# Fitting a minibinder to a Metallosphaera hydrolase

The surface this binder covers is a patch of β-strands bearing hydrophobic and aromatic side chains, bordered by more polar loops. It belongs to a Zn-dependent hydrolase (glyoxylase) from Metallosphaera yellowstonensis, and the sequence shown may be just one domain of that protein.

Target sequence: MEGVNVIYTPGHTSDSVTLHLPHENVVIVGDILQGTGSGLRLPVIYEDKDQLLESVRRIASLNPQFVYVSHGTSGKPRWPDEIK

The starting design is a 93-residue minibinder: MRTVILDVRDERGRRYRIEADLRRRSDGSSVLVVAQLRAGDGGALAIIARRLRDGRIGVLAFATDSSVTPEERPALRRLLARALTPPIREFAQ

The two are predicted to dock like this:
């Protein structure tokens, strides 16, 4: 499908994926991040923390202007400190 | 971008809140929709839909949280398509 890239982003589950819309510069990350009023944070529950961090770092490197999450507030990203 | 918020019920009377962002694509004839659907205090389900030139709504991608079973997905897709068709049509004009 043109305009939607599927990116493998394991860590929360082994089959977690992220949808990337490069023309709109947005990502839909499902449950690998949760939204709060002060920014994005890692989910409380995950299968593999190192894998999760690697996945989140890859998504952050895309420099998206907007992140859609399944839980909490979607919006302009403020990345969690754990990936810095 | 235009955001619409809808409160809808499924065929079983279950209430959902839909927040949908509507965006025009660069091809001028299609509308991209990113919709988040919430049932109560559960997690959001994100759906990407596109209005085709013939007026149909094609689902491009379907992201779910773990609370939505595979058996529930077709009914939720139909609910979203029905609820979003009028605002998508209005936006595309």
């Amino acid at each position: 499908m043109e305009g939607v890239n599927v990116i493998y982003t394991p860590g929360h589950t082994s089959d977690s994926v992220t949808l990337h819309l490069p023309h709109e510069n947005v990502v839909i990350v499902g449950d690998i991040l949760q939204g709060t009023g002060s920014g994005l944070r890692l989910p409380v529950i995950y299968e593999d923390k190192d894998q999760l961090l690697e996945s989140v770092r890859r998504i952050a490197s895309l420099n998206p202007q907007f992140v859609y999450v399944s839980h909490g507030t979607s919006g302009k990203p403020r990345w969690p400190d754990e990936i810095k | 971008m235009r955001t619409v918020i809808l409160d809808v019920r499924d065929e079983r009377g279950r209430r959902y809140r839909i927040e949908a962002d509507l965006r025009r694509r660069s091809d001028g004839s299609s509308v991209l929709v990113v919709a988040q659907l919430r049932a109560g205090d559960g997690g959001a389900l994100a759906i990407i839909a596109r209005r085709l030139r013939d007026g149909r709504i094609g689902v491009l991608a379907f992201a779910t949280d773990s609370s939505v079973t595979p058996e529930e997905r077709p009914a939720l897709r139909r609910l979203l398509a029905r609820a979003l068709t009028p605002p998508i049509r209005e936006f595309a004009q």

All structures and outcomes here are computed predictions, untested by experiment. A script chooses the substitutions in the binder, and each variant is compared with the reference, the best design so far.

## 1. G43P

Is G43P expected to raise or lower affinity? It is expected to raise it. The binder's loop residue Gly43 only grazes the target's Ser70 and His71, whereas proline rests against both. Its ring adds contact surface and probably steadies the loop. This variant becomes the reference.

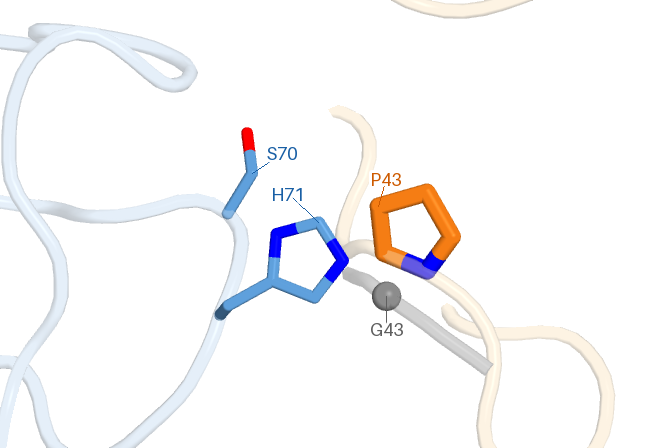
G43P beside the target's Ser70 and His71, with the old side chain gray, the new one orange and target residues blue. In every panel, a dashed line is a polar contact in that particular model; the discussion ignores those that don't recur across predictions.

## 2. L32T

Does L32T improve predicted binding, or is it a liability? It improves it, and is kept. On the binder's third strand, Leu32 lies against the target's Glu24. Threonine preserves that contact and adds a hydrogen bond, plausibly suiting a carboxylate better than pure hydrocarbon does. The binder's Arg50 also gains a hydrogen bond to the backbone of target Glu2.

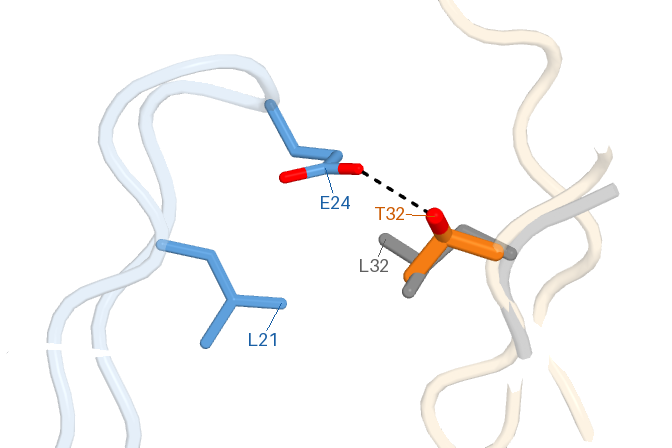
L32T with the target's Leu21 and Glu24.

## 3. R23F

Should R23F go forward into affinity maturation? Yes; it is predicted to boost binding, and joins the reference. Arg23, on the binder's second strand, touches the target's Glu24 and Val26 and hydrogen-bonds to its Tyr68. Phenylalanine keeps the first two contacts but gives up the bond, and the binder's Pro43 slips off target Ser70. The contacts alone do not explain the gain, though a nonpolar ring may be a better cover for Val26.

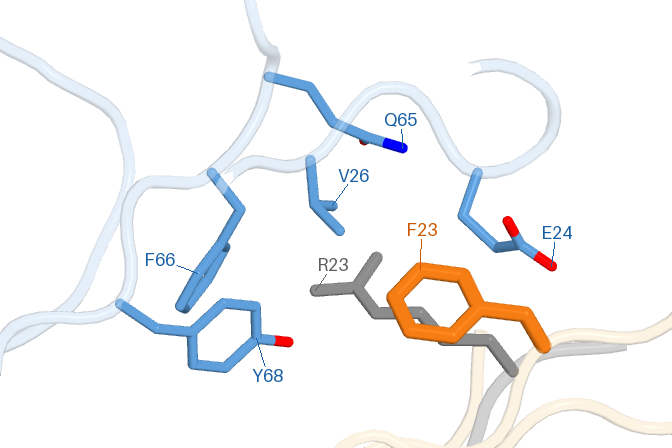
R23F among the target's Glu24, Val26, Gln65, Phe66 and Tyr68.

## 4. D21K

Would the D21K variant be a stronger or a weaker candidate? Much weaker, by prediction, so it is dropped. Asp21, also on the binder's second strand, nestles against the target's Tyr68 and hydrogen-bonds to it. Lysine loses both interactions and touches target Phe66 instead. A short carboxylate seems well placed to accept a bond from the tyrosine hydroxyl, which a long, positive side chain cannot do.

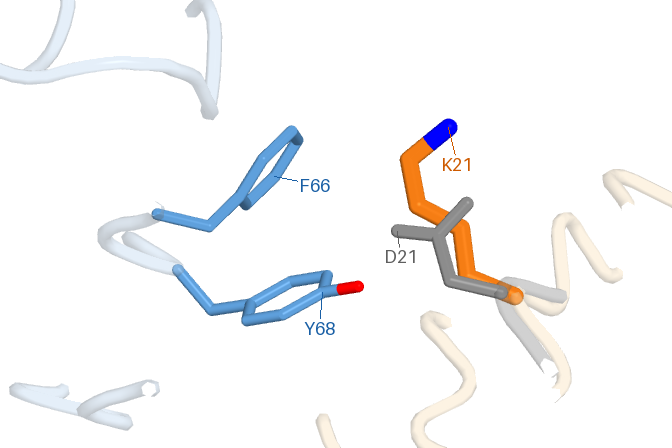
D21K with the target's Phe66 and Tyr68.

## 5. V34F

Is V34F likely to strengthen binding? No, it is predicted to weaken it greatly, and valine stays. From the binder's third strand, Val34 fits against the target's Ile28 and Tyr68. With phenylalanine, the binder cannot be placed reliably on the target at all. The ring is probably too bulky for this space.

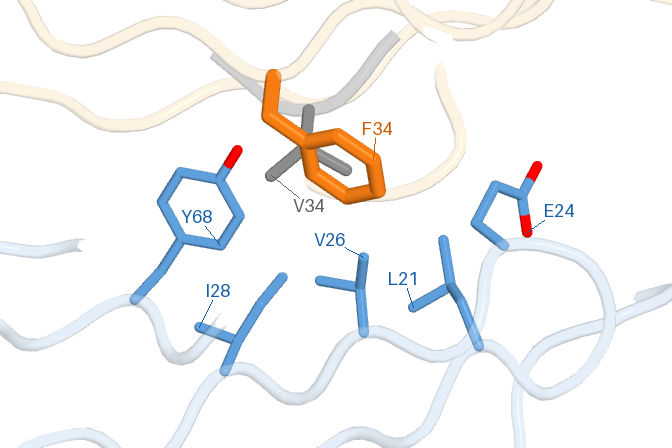
V34F with the target's Leu21, Glu24, Val26, Ile28 and Tyr68.

## 6. F23V and R25W

Does combining F23V and R25W weaken or strengthen the modelled association? It weakens it, and neither is kept. Val23 still touches the target's Glu24 but no longer reaches its Val26. In the binder's adjoining loop, Trp25 retains arginine's contact with target His23 and adds packing and a hydrogen bond with Glu24.

Elsewhere, the binder's Arg51 bonds to the backbone of target Gly3 and its Leu60 meets target Leu21, but its Ala44 loses a backbone hydrogen bond to target Ser70. The losses may outweigh the gains, though neither substitution can be blamed alone.

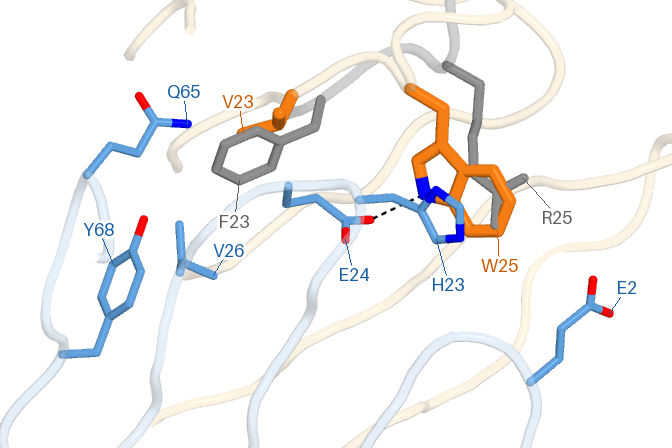
F23V and R25W with the target's Glu2, His23, Glu24, Val26, Gln65 and Tyr68.

## 7. A39E

Is A39E expected to enhance or reduce affinity? It is expected to enhance it, and is carried forward. Neither alanine nor glutamate at this binder loop position makes lasting contact with the target, so the interface offers no explanation. An effect on the loop's own shape is possible.

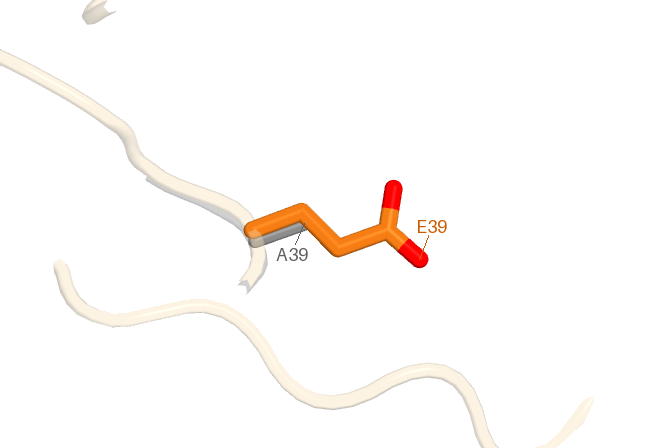
A39E, with no target residue near enough to draw.

## 8. P43K

Is P43K an improvement or a liability for predicted binding? It is a liability, and proline remains. Like the reference's Pro43, lysine touches the target's Ser70 and His71, and it adds a salt bridge to target Asp31. However, the binder's Arg38 loses its hydrogen bond to the backbone of target Gly72. An exposed salt bridge may be poor compensation for a looser loop.

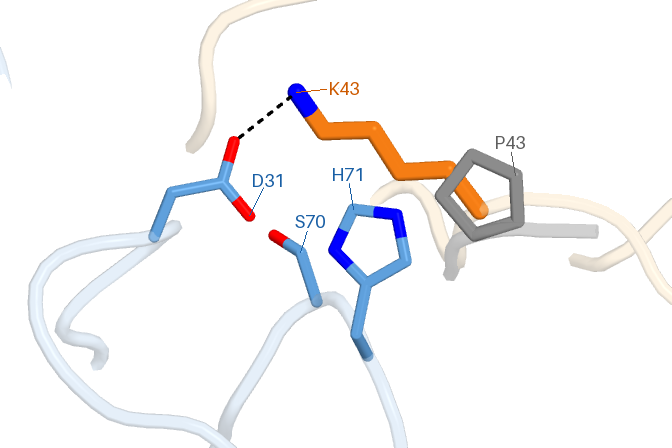
P43K with the target's Asp31, Ser70 and His71.

## 9. G58Y

Does G58Y deserve a place in affinity maturation? It is optional; predicted binding is about the same, and the reference keeps glycine. This position on the binder's fifth strand does not consistently engage the target with either residue, so the added ring apparently finds nothing to grip.

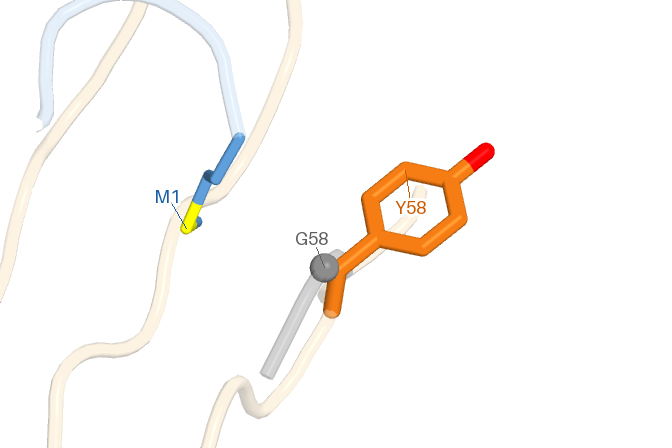
G58Y near the target's Met1.

## 10. A49E

Would A49E make a stronger or a weaker candidate? A far weaker one, the prediction suggests, and it is discarded. Ala49, on the binder's fourth strand, has no regular partner on the target, yet glutamate leaves the complex without a dependable arrangement. Since its neighbours Ile48 and Arg50 face the target, this side chain may point the other way, where a larger, charged group could disturb the binder's fold.

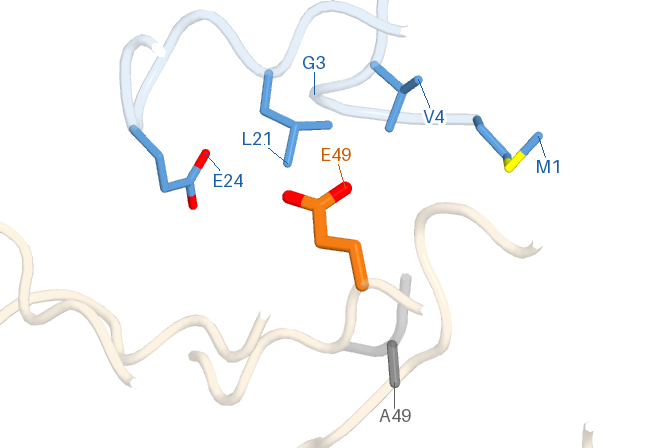
A49E with the target's Met1, Gly3, Val4, Leu21 and Glu24.

## 11. A49D

Is A49D likely to strengthen binding? No, it is predicted to weaken it, though less than glutamate does, and alanine stays. Aspartate, like alanine, forms no persistent contact with the target. Both results fit a position that tolerates an acid poorly, especially a longer one, but the contacts cannot confirm this.

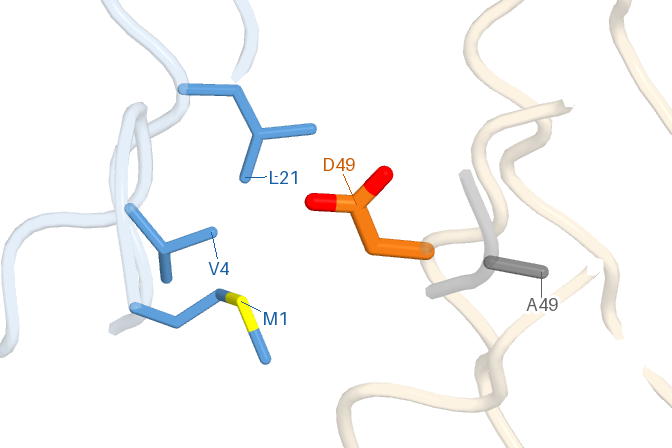
A49D near the target's Met1, Val4 and Leu21.

## 12. R25Q and P43I

Do R25Q and P43I together weaken or strengthen the computed association? They weaken it greatly, and both are set aside. Gln25 trades arginine's contact with target His23 for a hydrogen bond to target Glu24. Ile43 loses proline's hold on the target's Ser70 and His71, and the backbone bond between binder Ala44 and Ser70 disappears. Release of this loop is a plausible cause, but the two substitutions are not separated here.

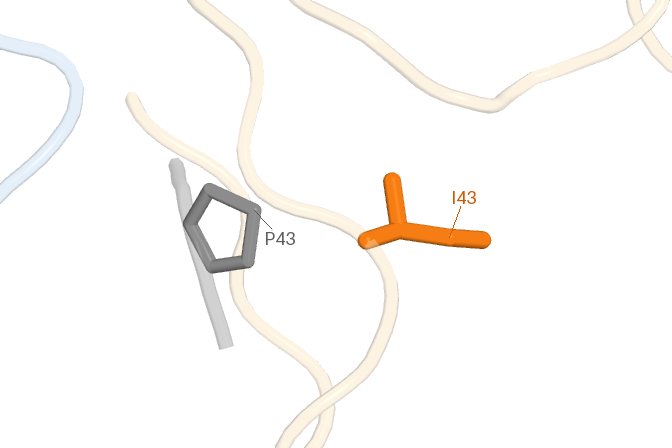
P43I, with the old binder laid onto the new pose and no target residue close enough to draw.

## 13. F23R

Is F23R expected to enhance or reduce affinity? It is expected to reduce it sharply, so phenylalanine stays. Arginine keeps the contacts with the target's Glu24 and Val26, regains the bond to its Tyr68 and reaches its Phe66, while binder Leu60 picks up target Val4.

Farther away, the binder's Gln36 loses its hydrogen bond to target Ser74, Pro43 leaves target His71, and Ala44 loses its backbone bond to target Ser70. The local gains may come at the price of seating the whole binder less well.

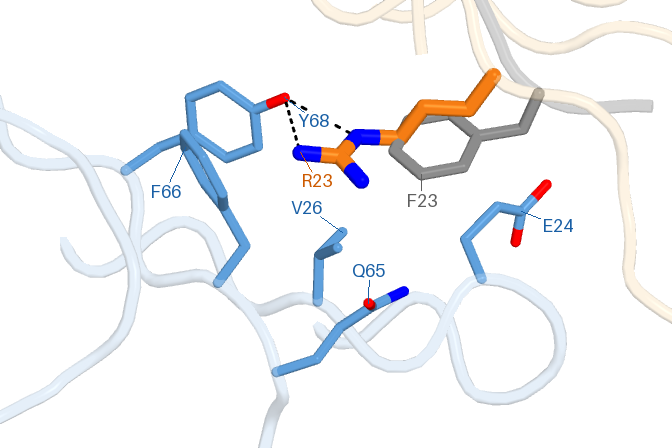
F23R with the target's Glu24, Val26, Gln65, Phe66 and Tyr68.

## 14. Q36E and A63I

Does pairing Q36E with A63I help predicted binding, or is it a liability? It is a severe liability, and the pair is dropped. On the binder's third strand, Glu36 keeps glutamine's contact with target Tyr68 and its bond to target Ser74, but loses the bond to the backbone of target Val69. On the fifth strand, Ile63 reaches the target's Leu19 and Ile28, which alanine does not. Glutamate lacks glutamine's hydrogen-bond donor, a possible cause that this pairing cannot isolate.

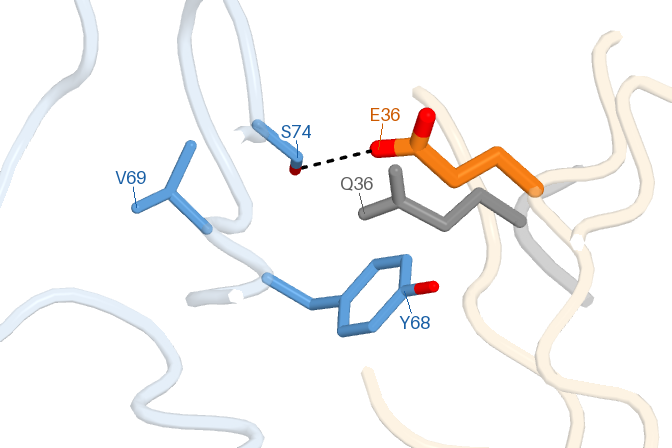
Q36E with the target's Tyr68, Val69 and Ser74.

## 15. L37V and A63I

Should L37V and A63I go forward together? Yes; they are predicted to boost binding, and both enter the reference. Position 37, on the binder's third strand, stays clear of the target with either side chain. Ile63 again reaches target Leu19, and the contact with target Val4 passes from the binder's Ile48 to its Leu60.

The added hydrophobic contact may help, although L37V could contribute indirectly. Because isoleucine is tolerated here, Q36E becomes the likelier source of the previous variant's decline.

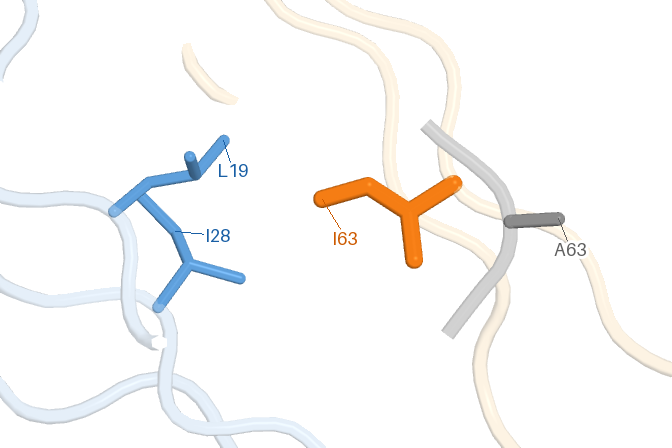
A63I with the target's Leu19 and Ile28.

## 16. A61G

Would the A61G variant be a stronger or a weaker candidate? Weaker, according to the prediction, so alanine is retained. Ala61, on the binder's fifth strand, just brushes target Leu19, and glycine loses even that. Target Val4 shifts back from the binder's Leu60 to its Ile48, and binder Pro43 regains target Ser70, but binder Asp65 comes close to the like-charged target Asp31. That repulsion, or a floppier strand, may account for the decline.

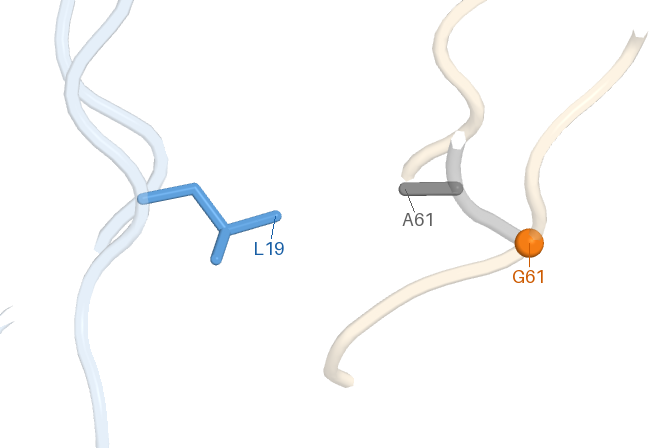
A61G beside the target's Leu19.

## 17. R50K

Is R50K likely to strengthen binding? No, it is predicted to be about neutral, and arginine stays. On the binder's fourth strand, Arg50 bonds to the backbone of target Glu2 and forms a salt bridge with target Glu24. Lysine loses both and only skims the target's Glu2 and Gly3. These interactions apparently add little, perhaps because water competes for them.

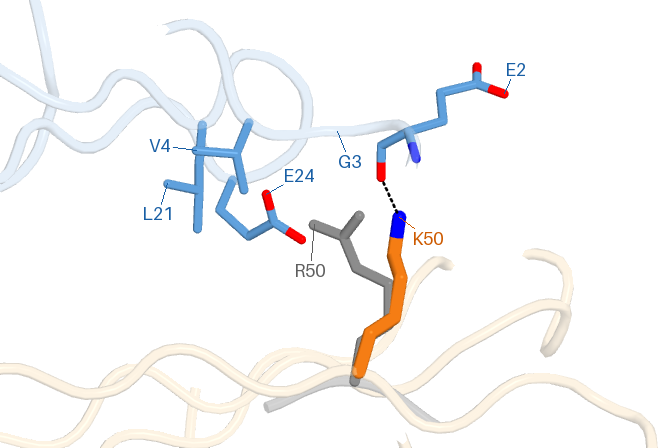
R50K with the target's Glu2, Gly3, Val4, Leu21 and Glu24.

## The resulting design

The best design is variant 15, which carries R23F, L32T, L37V, A39E, G43P and A63I. It is predicted to bind far better than the starting design, with a confidently modelled interface.

Final sequence: MRTVILDVRDERGRRYRIEADLFRRSDGSSVTVVAQVREGDGPALAIIARRLRDGRIGVLAFITDSSVTPEERPALRRLLARALTPPIREFAQ

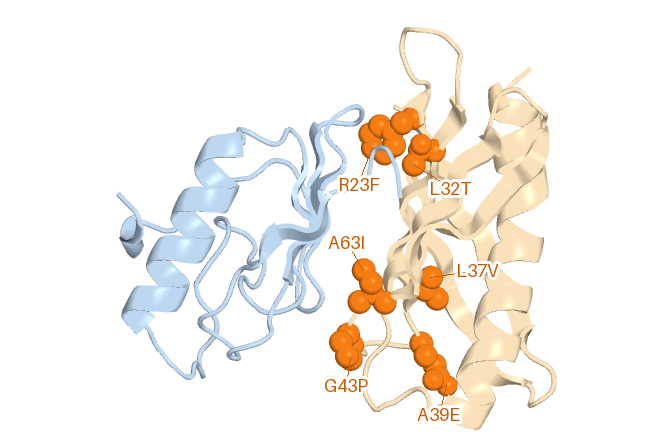
The whole final complex, with the target pale blue, the binder pale orange and the side chains that differ from the start as orange spheres.

## What this target wants from a binder

The predictions favor aliphatic side chains over the target's hydrophobic strands: a compact Val34 against Ile28 and Tyr68, Ile48 against Leu21 and Ile28, and Ile63, tested only in pairs, against Leu19. The binder's Phe23 covers target Val26, while its Thr32 offers a hydroxyl to target Glu24.

Polar side chains secure the other edge, with the binder's Asp21 bonding to target Tyr68 and its Gln36 to target Val69 and Ser74. The target's loop from Ser70 to Gly72 is held by the binder's Arg38, Ala44 and a rigid Pro43. Glu39 is also favored, for reasons the contacts do not reveal.

In the binder, the predictions argue against a bulky ring at 34, lysine at 21 or 43, arginine at 23, acids at 49 and probably 36, and glycine at 61. They favor preserving the hold on the Ser70 loop over adding salt bridges or hydrogen bonds that come at its expense.